Shaping a nanobody against a colicin E3-like ribonuclease domain

The target was a colicin E3-like ribonuclease domain-containing protein from Mycobacteriales, possibly one domain of a longer chain: MTYTPLPRDSPFLAGLERVSRNGGPHRFRDDDYIYEYDPTHGGELEIYNRQGYHRGVANVMTGEVIKPAVKGRRIDV

The starting nanobody was: QVQLVESGGGLVQAGGSLRLSCAASGFISSSAARYWYRQAPGKEREWVAAISGSSGNTEYADSVKGRFTISRDNAKNTVYLQMNSLKPEDTAVYYCYVSRLRPYWGQGTQVTVSA

The site on the target included a short helix from Pro11 to Gly15, followed by Leu16 and Glu17. It also took in an acidic loop from Asp30 to Tyr33, the strand residues Tyr35, Ile47 and Arg55, and a loop from Met61 to Val65. Numbering ran sequentially along each chain, without an antibody scheme. All structures and binding effects here were computed, not measured.

1. The first round made the change Y97G in the binder's CDR3, where Tyr97 hydrogen-bonded to the backbone of target Thr62. Introduced into this binder, Y97G was a large predicted setback for binding. No reliable bound structure emerged. Glycine had nothing to replace the ring or its hydroxyl, so the loop probably lost an anchor.

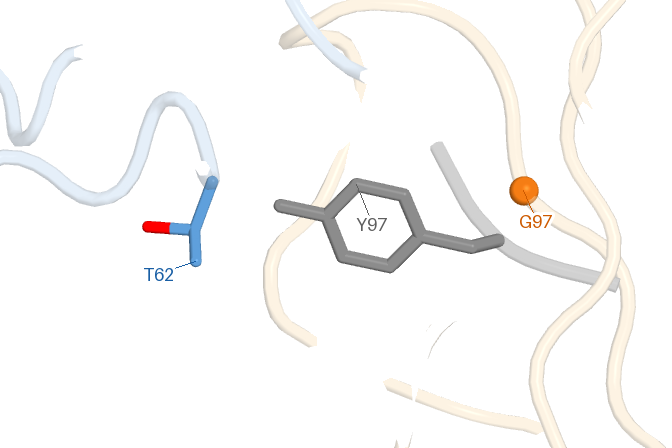
Y97G beside target Thr62, with the old side chain gray, the new one orange and the target's residues blue. Throughout, dashed lines are the polar contacts of just the one model drawn; the text counts only contacts that most of the models share.

2. P103H changed a CDR3 proline that rested against target Glu64. On this prediction, it would make binding weaker. The complex could not be modelled with confidence, which left the cause open. A larger, polar ring may have fitted poorly where a compact nonpolar side chain had sat.

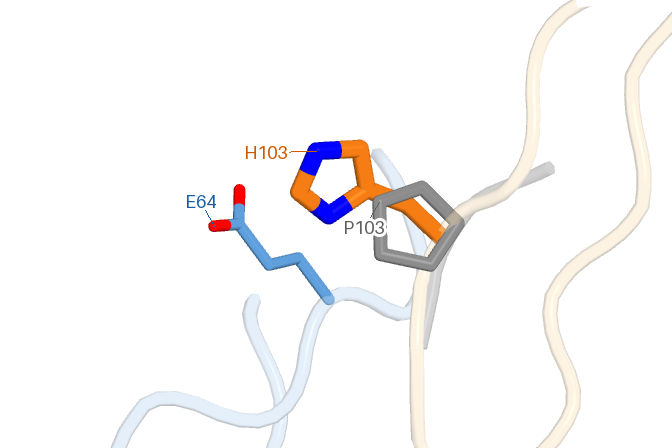
P103H and target Glu64.

3. L101V shortened CDR3 Leu101, which lay against target Tyr33, Ile47 and Val65 and made a backbone-to-backbone hydrogen bond with Val65. Evaluating L101V suggested much poorer binding to the target. The variant had no dependable placement. Valine was still hydrophobic, but presumably too short to fill this patch.

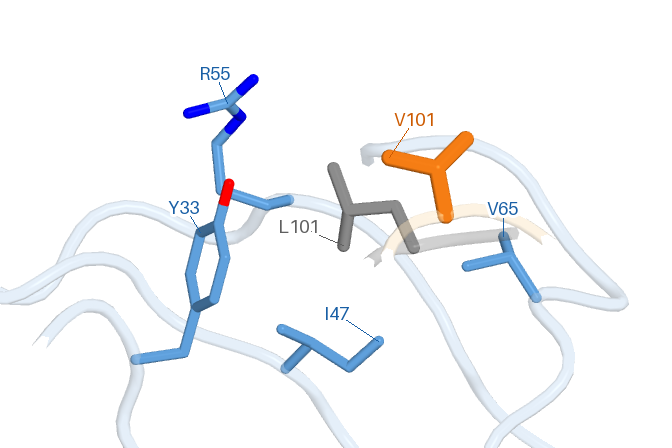
L101V among target Tyr33, Ile47, Arg55 and Val65.

4. Y35S moved us to CDR1, where the binder's Tyr35 covered target Pro11, Phe12 and Gly15 and hydrogen-bonded to the Phe12 backbone. The variant was predicted to be far looser than the running best. Its position on the target was uncertain. Serine kept a hydroxyl, but probably could neither reach that backbone nor cover the helix as the ring had.

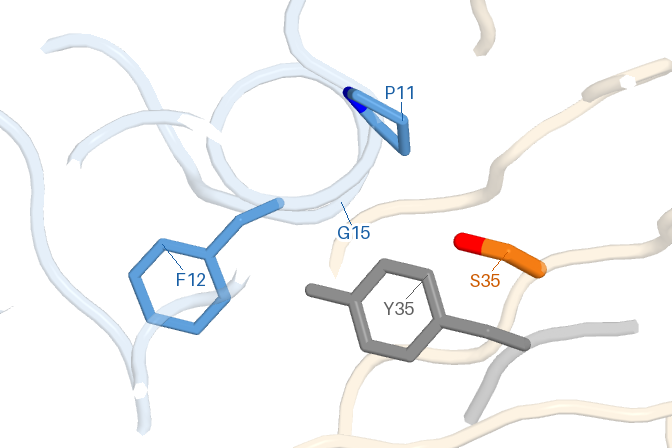
Y35S with target Pro11, Phe12 and Gly15.

5. S31K replaced CDR1 Ser31, which touched target Asp31 and hydrogen-bonded to it. In this binder, S31K was computed to be about neutral for binding. Lysine still leaned on Asp31, but lost the hydrogen bond and formed no salt bridge, while binder Ser99 gained contact with target Gly63. A positive charge near an acid was apparently not enough. The starting design remained the running best.

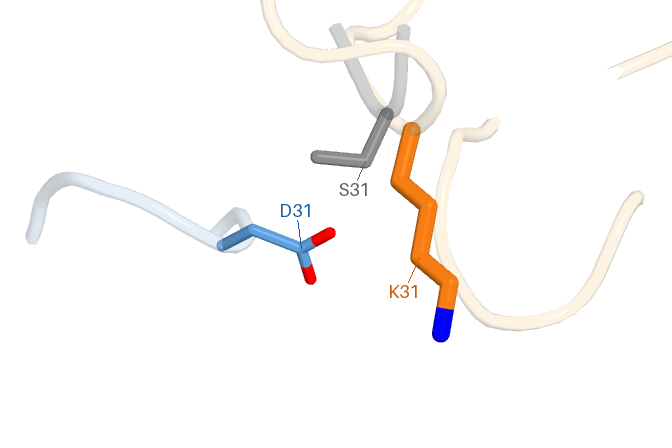
S31K next to target Asp31.

6. R100L removed the CDR3 arginine that formed salt bridges with target Asp30 and Asp32. The prediction was that binding would be weaker. Leucine found no lasting partner, and the hydrogen bonds from binder Ser31 to target Asp31 and from binder Leu101 to target Val65 also disappeared. The charge pairing probably helped hold neighbouring contacts in place.

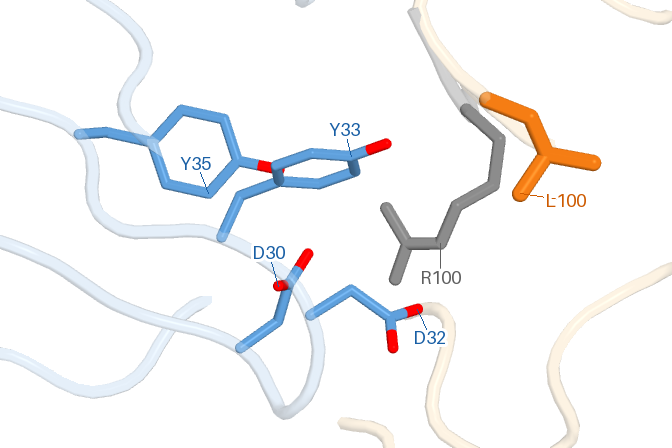
R100L with target Asp30, Asp32, Tyr33 and Tyr35.

7. S99H changed CDR3 Ser99, which sat against target Phe12 and hydrogen-bonded to the Gly63 backbone. Modelling S99H suggested much poorer binding. No convincing complex was obtained. Serine lay between the target's helix and its Met61–Val65 loop, a space that was probably too narrow for a ring.

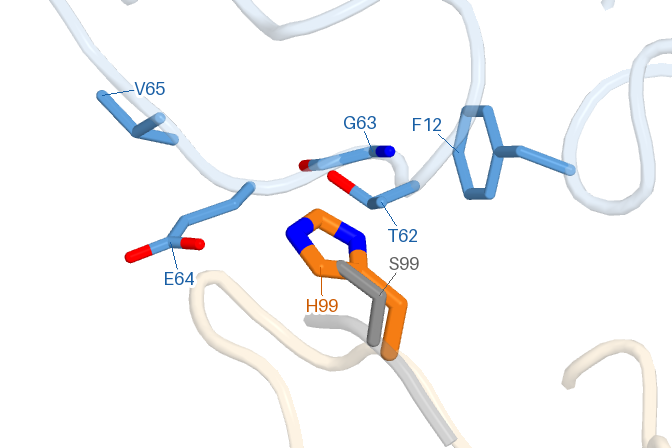
S99H with target Phe12 and the stretch from Thr62 to Val65.

8. L101S returned to the binder leucine that contacted target Tyr33, Ile47 and Val65. This variant came out far looser than the running best in the calculation. As with valine, there was no trustworthy bound arrangement. Serine was both short and polar, and the two results together suggested a need for ample hydrophobic bulk here.

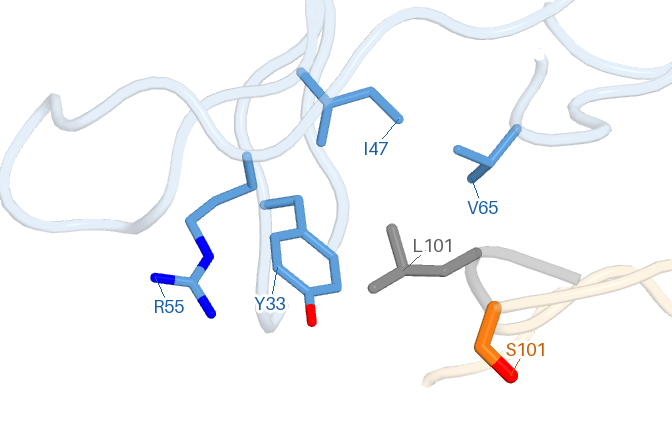
L101S among target Tyr33, Ile47, Arg55 and Val65.

9. N57R changed CDR2 Asn57, which had no persistent contact with the target. Introduced into this binder, N57R was a predicted improvement for binding. Arginine hydrogen-bonded to the backbones of target Ala14 and Leu16 and formed a salt bridge with Glu17, while binder Arg100 gained packing against target Tyr33. The long cationic side chain seemed well suited to the helix end, where backbone carbonyls and an acid lay close together. N57R was carried forward.

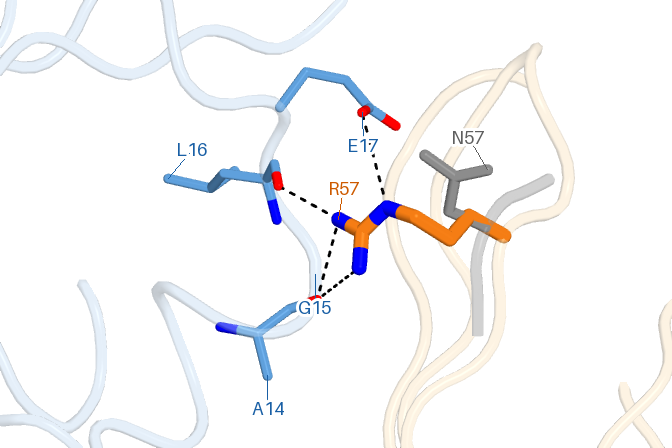
N57R with target Ala14, Gly15, Leu16 and Glu17.

10. G56R put an arginine next door, at a CDR2 glycine that had no stable target contact. On this prediction, binding would be little different. Arg56 only grazed target Glu17. Binder Arg57 lost its salt bridge to Glu17 but gained contacts with target Leu13 and Ala14. Binder Ser55 also let go of Glu17, and Ser54 switched to it from target Asp31. The gains and losses appeared to cancel, and the change was not kept.

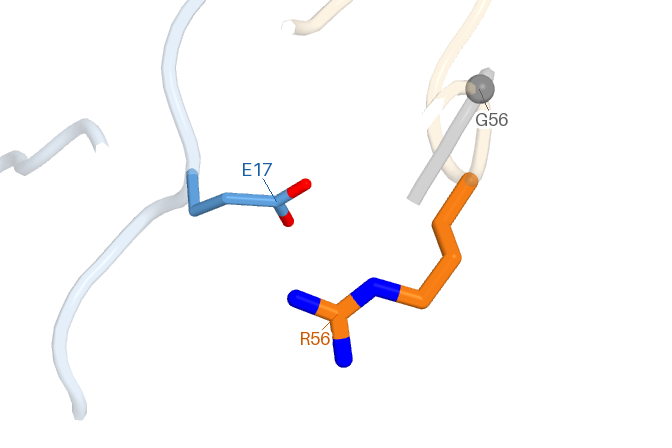
G56R near target Glu17.

11. S31T/P103V paired a CDR1 change with one in CDR3. Ser31 had touched and hydrogen-bonded to target Asp31, and Pro103 had packed against target Glu64. Evaluating the pair suggested better binding to the target. Thr31 kept the hydrogen bond, and Val103 kept the packing. The contacts did not explain the gain, and neither change was tested alone, so neither could take the credit. Both joined N57R in the running best.

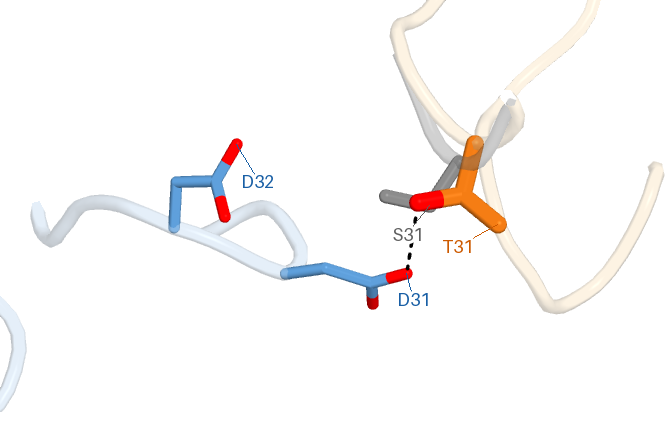
S31T with target Asp31 and Asp32.

12. S55N/E59F altered CDR2, where Ser55 hydrogen-bonded to target Glu17 and Glu59 lay against target Ala14. The variant was expected to bind far more loosely than the running best. It had no well-defined position on the target. Asparagine might have disturbed the bonding around Glu17, or phenylalanine might have crowded the helix, but this round could not separate the two.

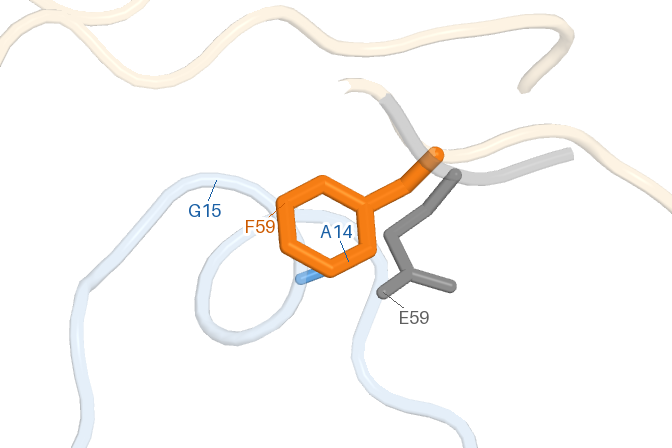
E59F with target Ala14 and Gly15.

13. A33P changed CDR1 Ala33, which touched target Gly15. In this binder, A33P was a large predicted improvement. Proline kept that contact and also reached target Asp30, and binder Arg100 gained a hydrogen bond to the target's Tyr35. The ring probably filled space between the helix and the acidic loop, and may also have stiffened CDR1 in a useful shape. A33P was added to the running best.

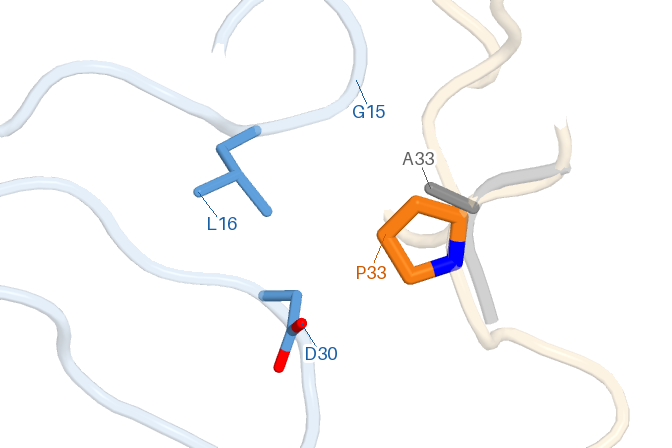
A33P with target Gly15, Leu16 and Asp30.

14. S99G/L101I came next, in CDR3. Ser99 contacted target Phe12 and Gly63, while Leu101 by now packed against target Arg55 as well as Tyr33, Ile47 and Val65. The pair was predicted to make binding weaker. Gly99 only brushed the target and lacked serine's hydrogen bond. Ile101 lost Arg55 but added a backbone hydrogen bond to Gly63. Binder Arg100 lost target Tyr35 and met Phe12, and binder Ser29 and Ser54 made new bonds to the acidic loop. These additions apparently did not repay the looser fit, though either change could have been responsible.

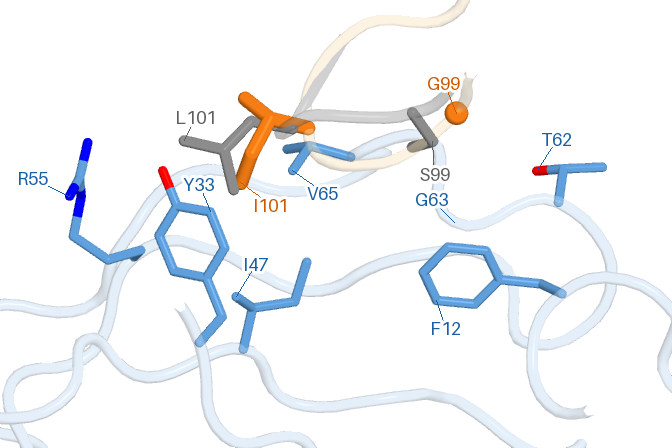
S99G/L101I with target Phe12, Tyr33, Ile47, Arg55, Thr62, Gly63 and Val65.

15. Y97H revisited the binder tyrosine that hydrogen-bonded to the backbone of target Thr62. Modelling it suggested poorer binding. Histidine hardly reached Thr62, and binder Arg100 lost its bond to target Tyr35 while settling against Asp32. As with glycine, a shorter residue seemed unable to bridge the distance that tyrosine spanned.

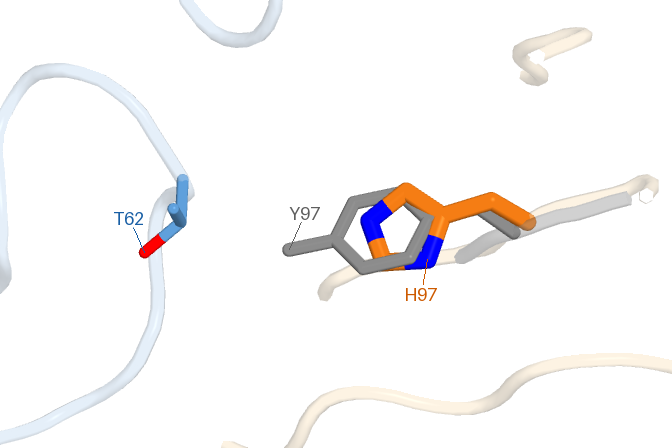
Y97H beside target Thr62.

16. S99I replaced the binder serine that touched target Phe12 and bonded to the Gly63 backbone. The variant was computed to be far looser than the running best. Isoleucine packed against Phe12, Gly63 and Glu64, but could not supply the side-chain hydrogen bond. Taken with the histidine and glycine variants, this suggested that a small hydroxyl mattered more here than extra packing.

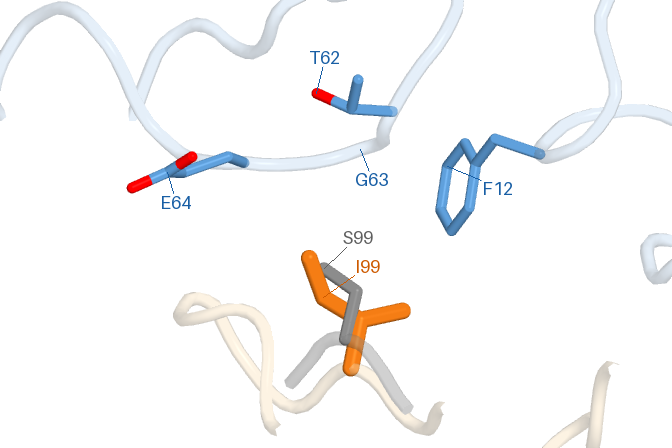
S99I with target Phe12, Thr62, Gly63 and Glu64.

17. G56R was tried again, now in the binder carrying Thr31, Pro33 and Val103, where Gly56 still had no regular target contact. The change was predicted to be about neutral for binding. Arg56 merely skimmed target Glu17, and binder Ser55 and Arg57 lost their bonds to that acid. Arg57 gained target Leu13 and Ala14, and binder Pro33 gained target Leu16. The extra arginine again seemed only to rearrange contacts, and it was left out.

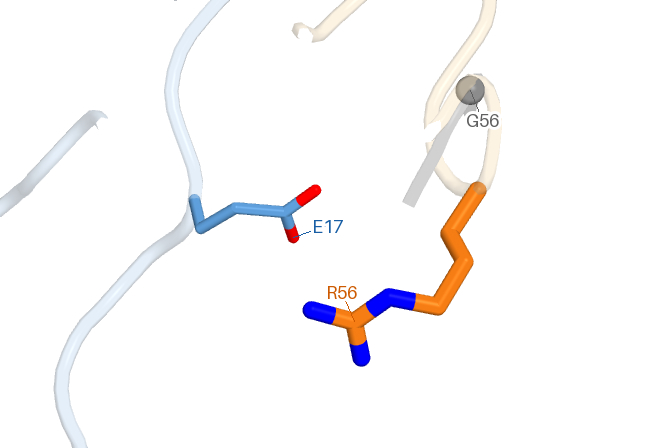
G56R near target Glu17.

The best design overall carried S31T/A33P/N57R/P103V. It had a confidently modelled interface and was predicted to bind far better than the start. Its sequence was: QVQLVESGGGLVQAGGSLRLSCAASGFISSTAPRYWYRQAPGKEREWVAAISGSSGRTEYADSVKGRFTISRDNAKNTVYLQMNSLKPEDTAVYYCYVSRLRVYWGQGTQVTVSA

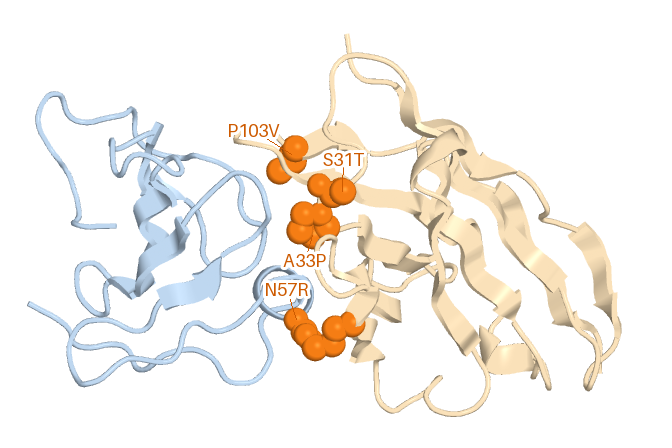
The final complex, with the target pale blue, the binder pale orange and the side chains that differ from the start as orange spheres.

So what did this target want? At its helix, the predictions favored the binder's Tyr35 for both packing and hydrogen bonding, with Pro33 filling in toward the acidic loop. Binder Trp47 and Ala50 also lined the helix, though they were never varied. The target's acids suited well-placed arginines: binder Arg57 at Glu17 and the helix end, and Arg100 at Asp30 and Asp32. Hydroxyls from binder Thr31 and the CDR2 serines completed this polar edge.

Along the target's Met61–Val65 loop, the predictions favored the reach of binder Tyr97, the small hydroxyl of Ser99, and leucine at 101 to fill the neighbouring hydrophobic patch. Valine at binder position 103 was favored in company with Thr31. They argued against shrinking binder positions 35, 97 or 101, enlarging 99, removing the charge at 100, placing histidine at 103, or combining S55N with E59F. Extra positive charge at binder positions 31 or 56, where it formed no salt bridge, brought no predicted benefit.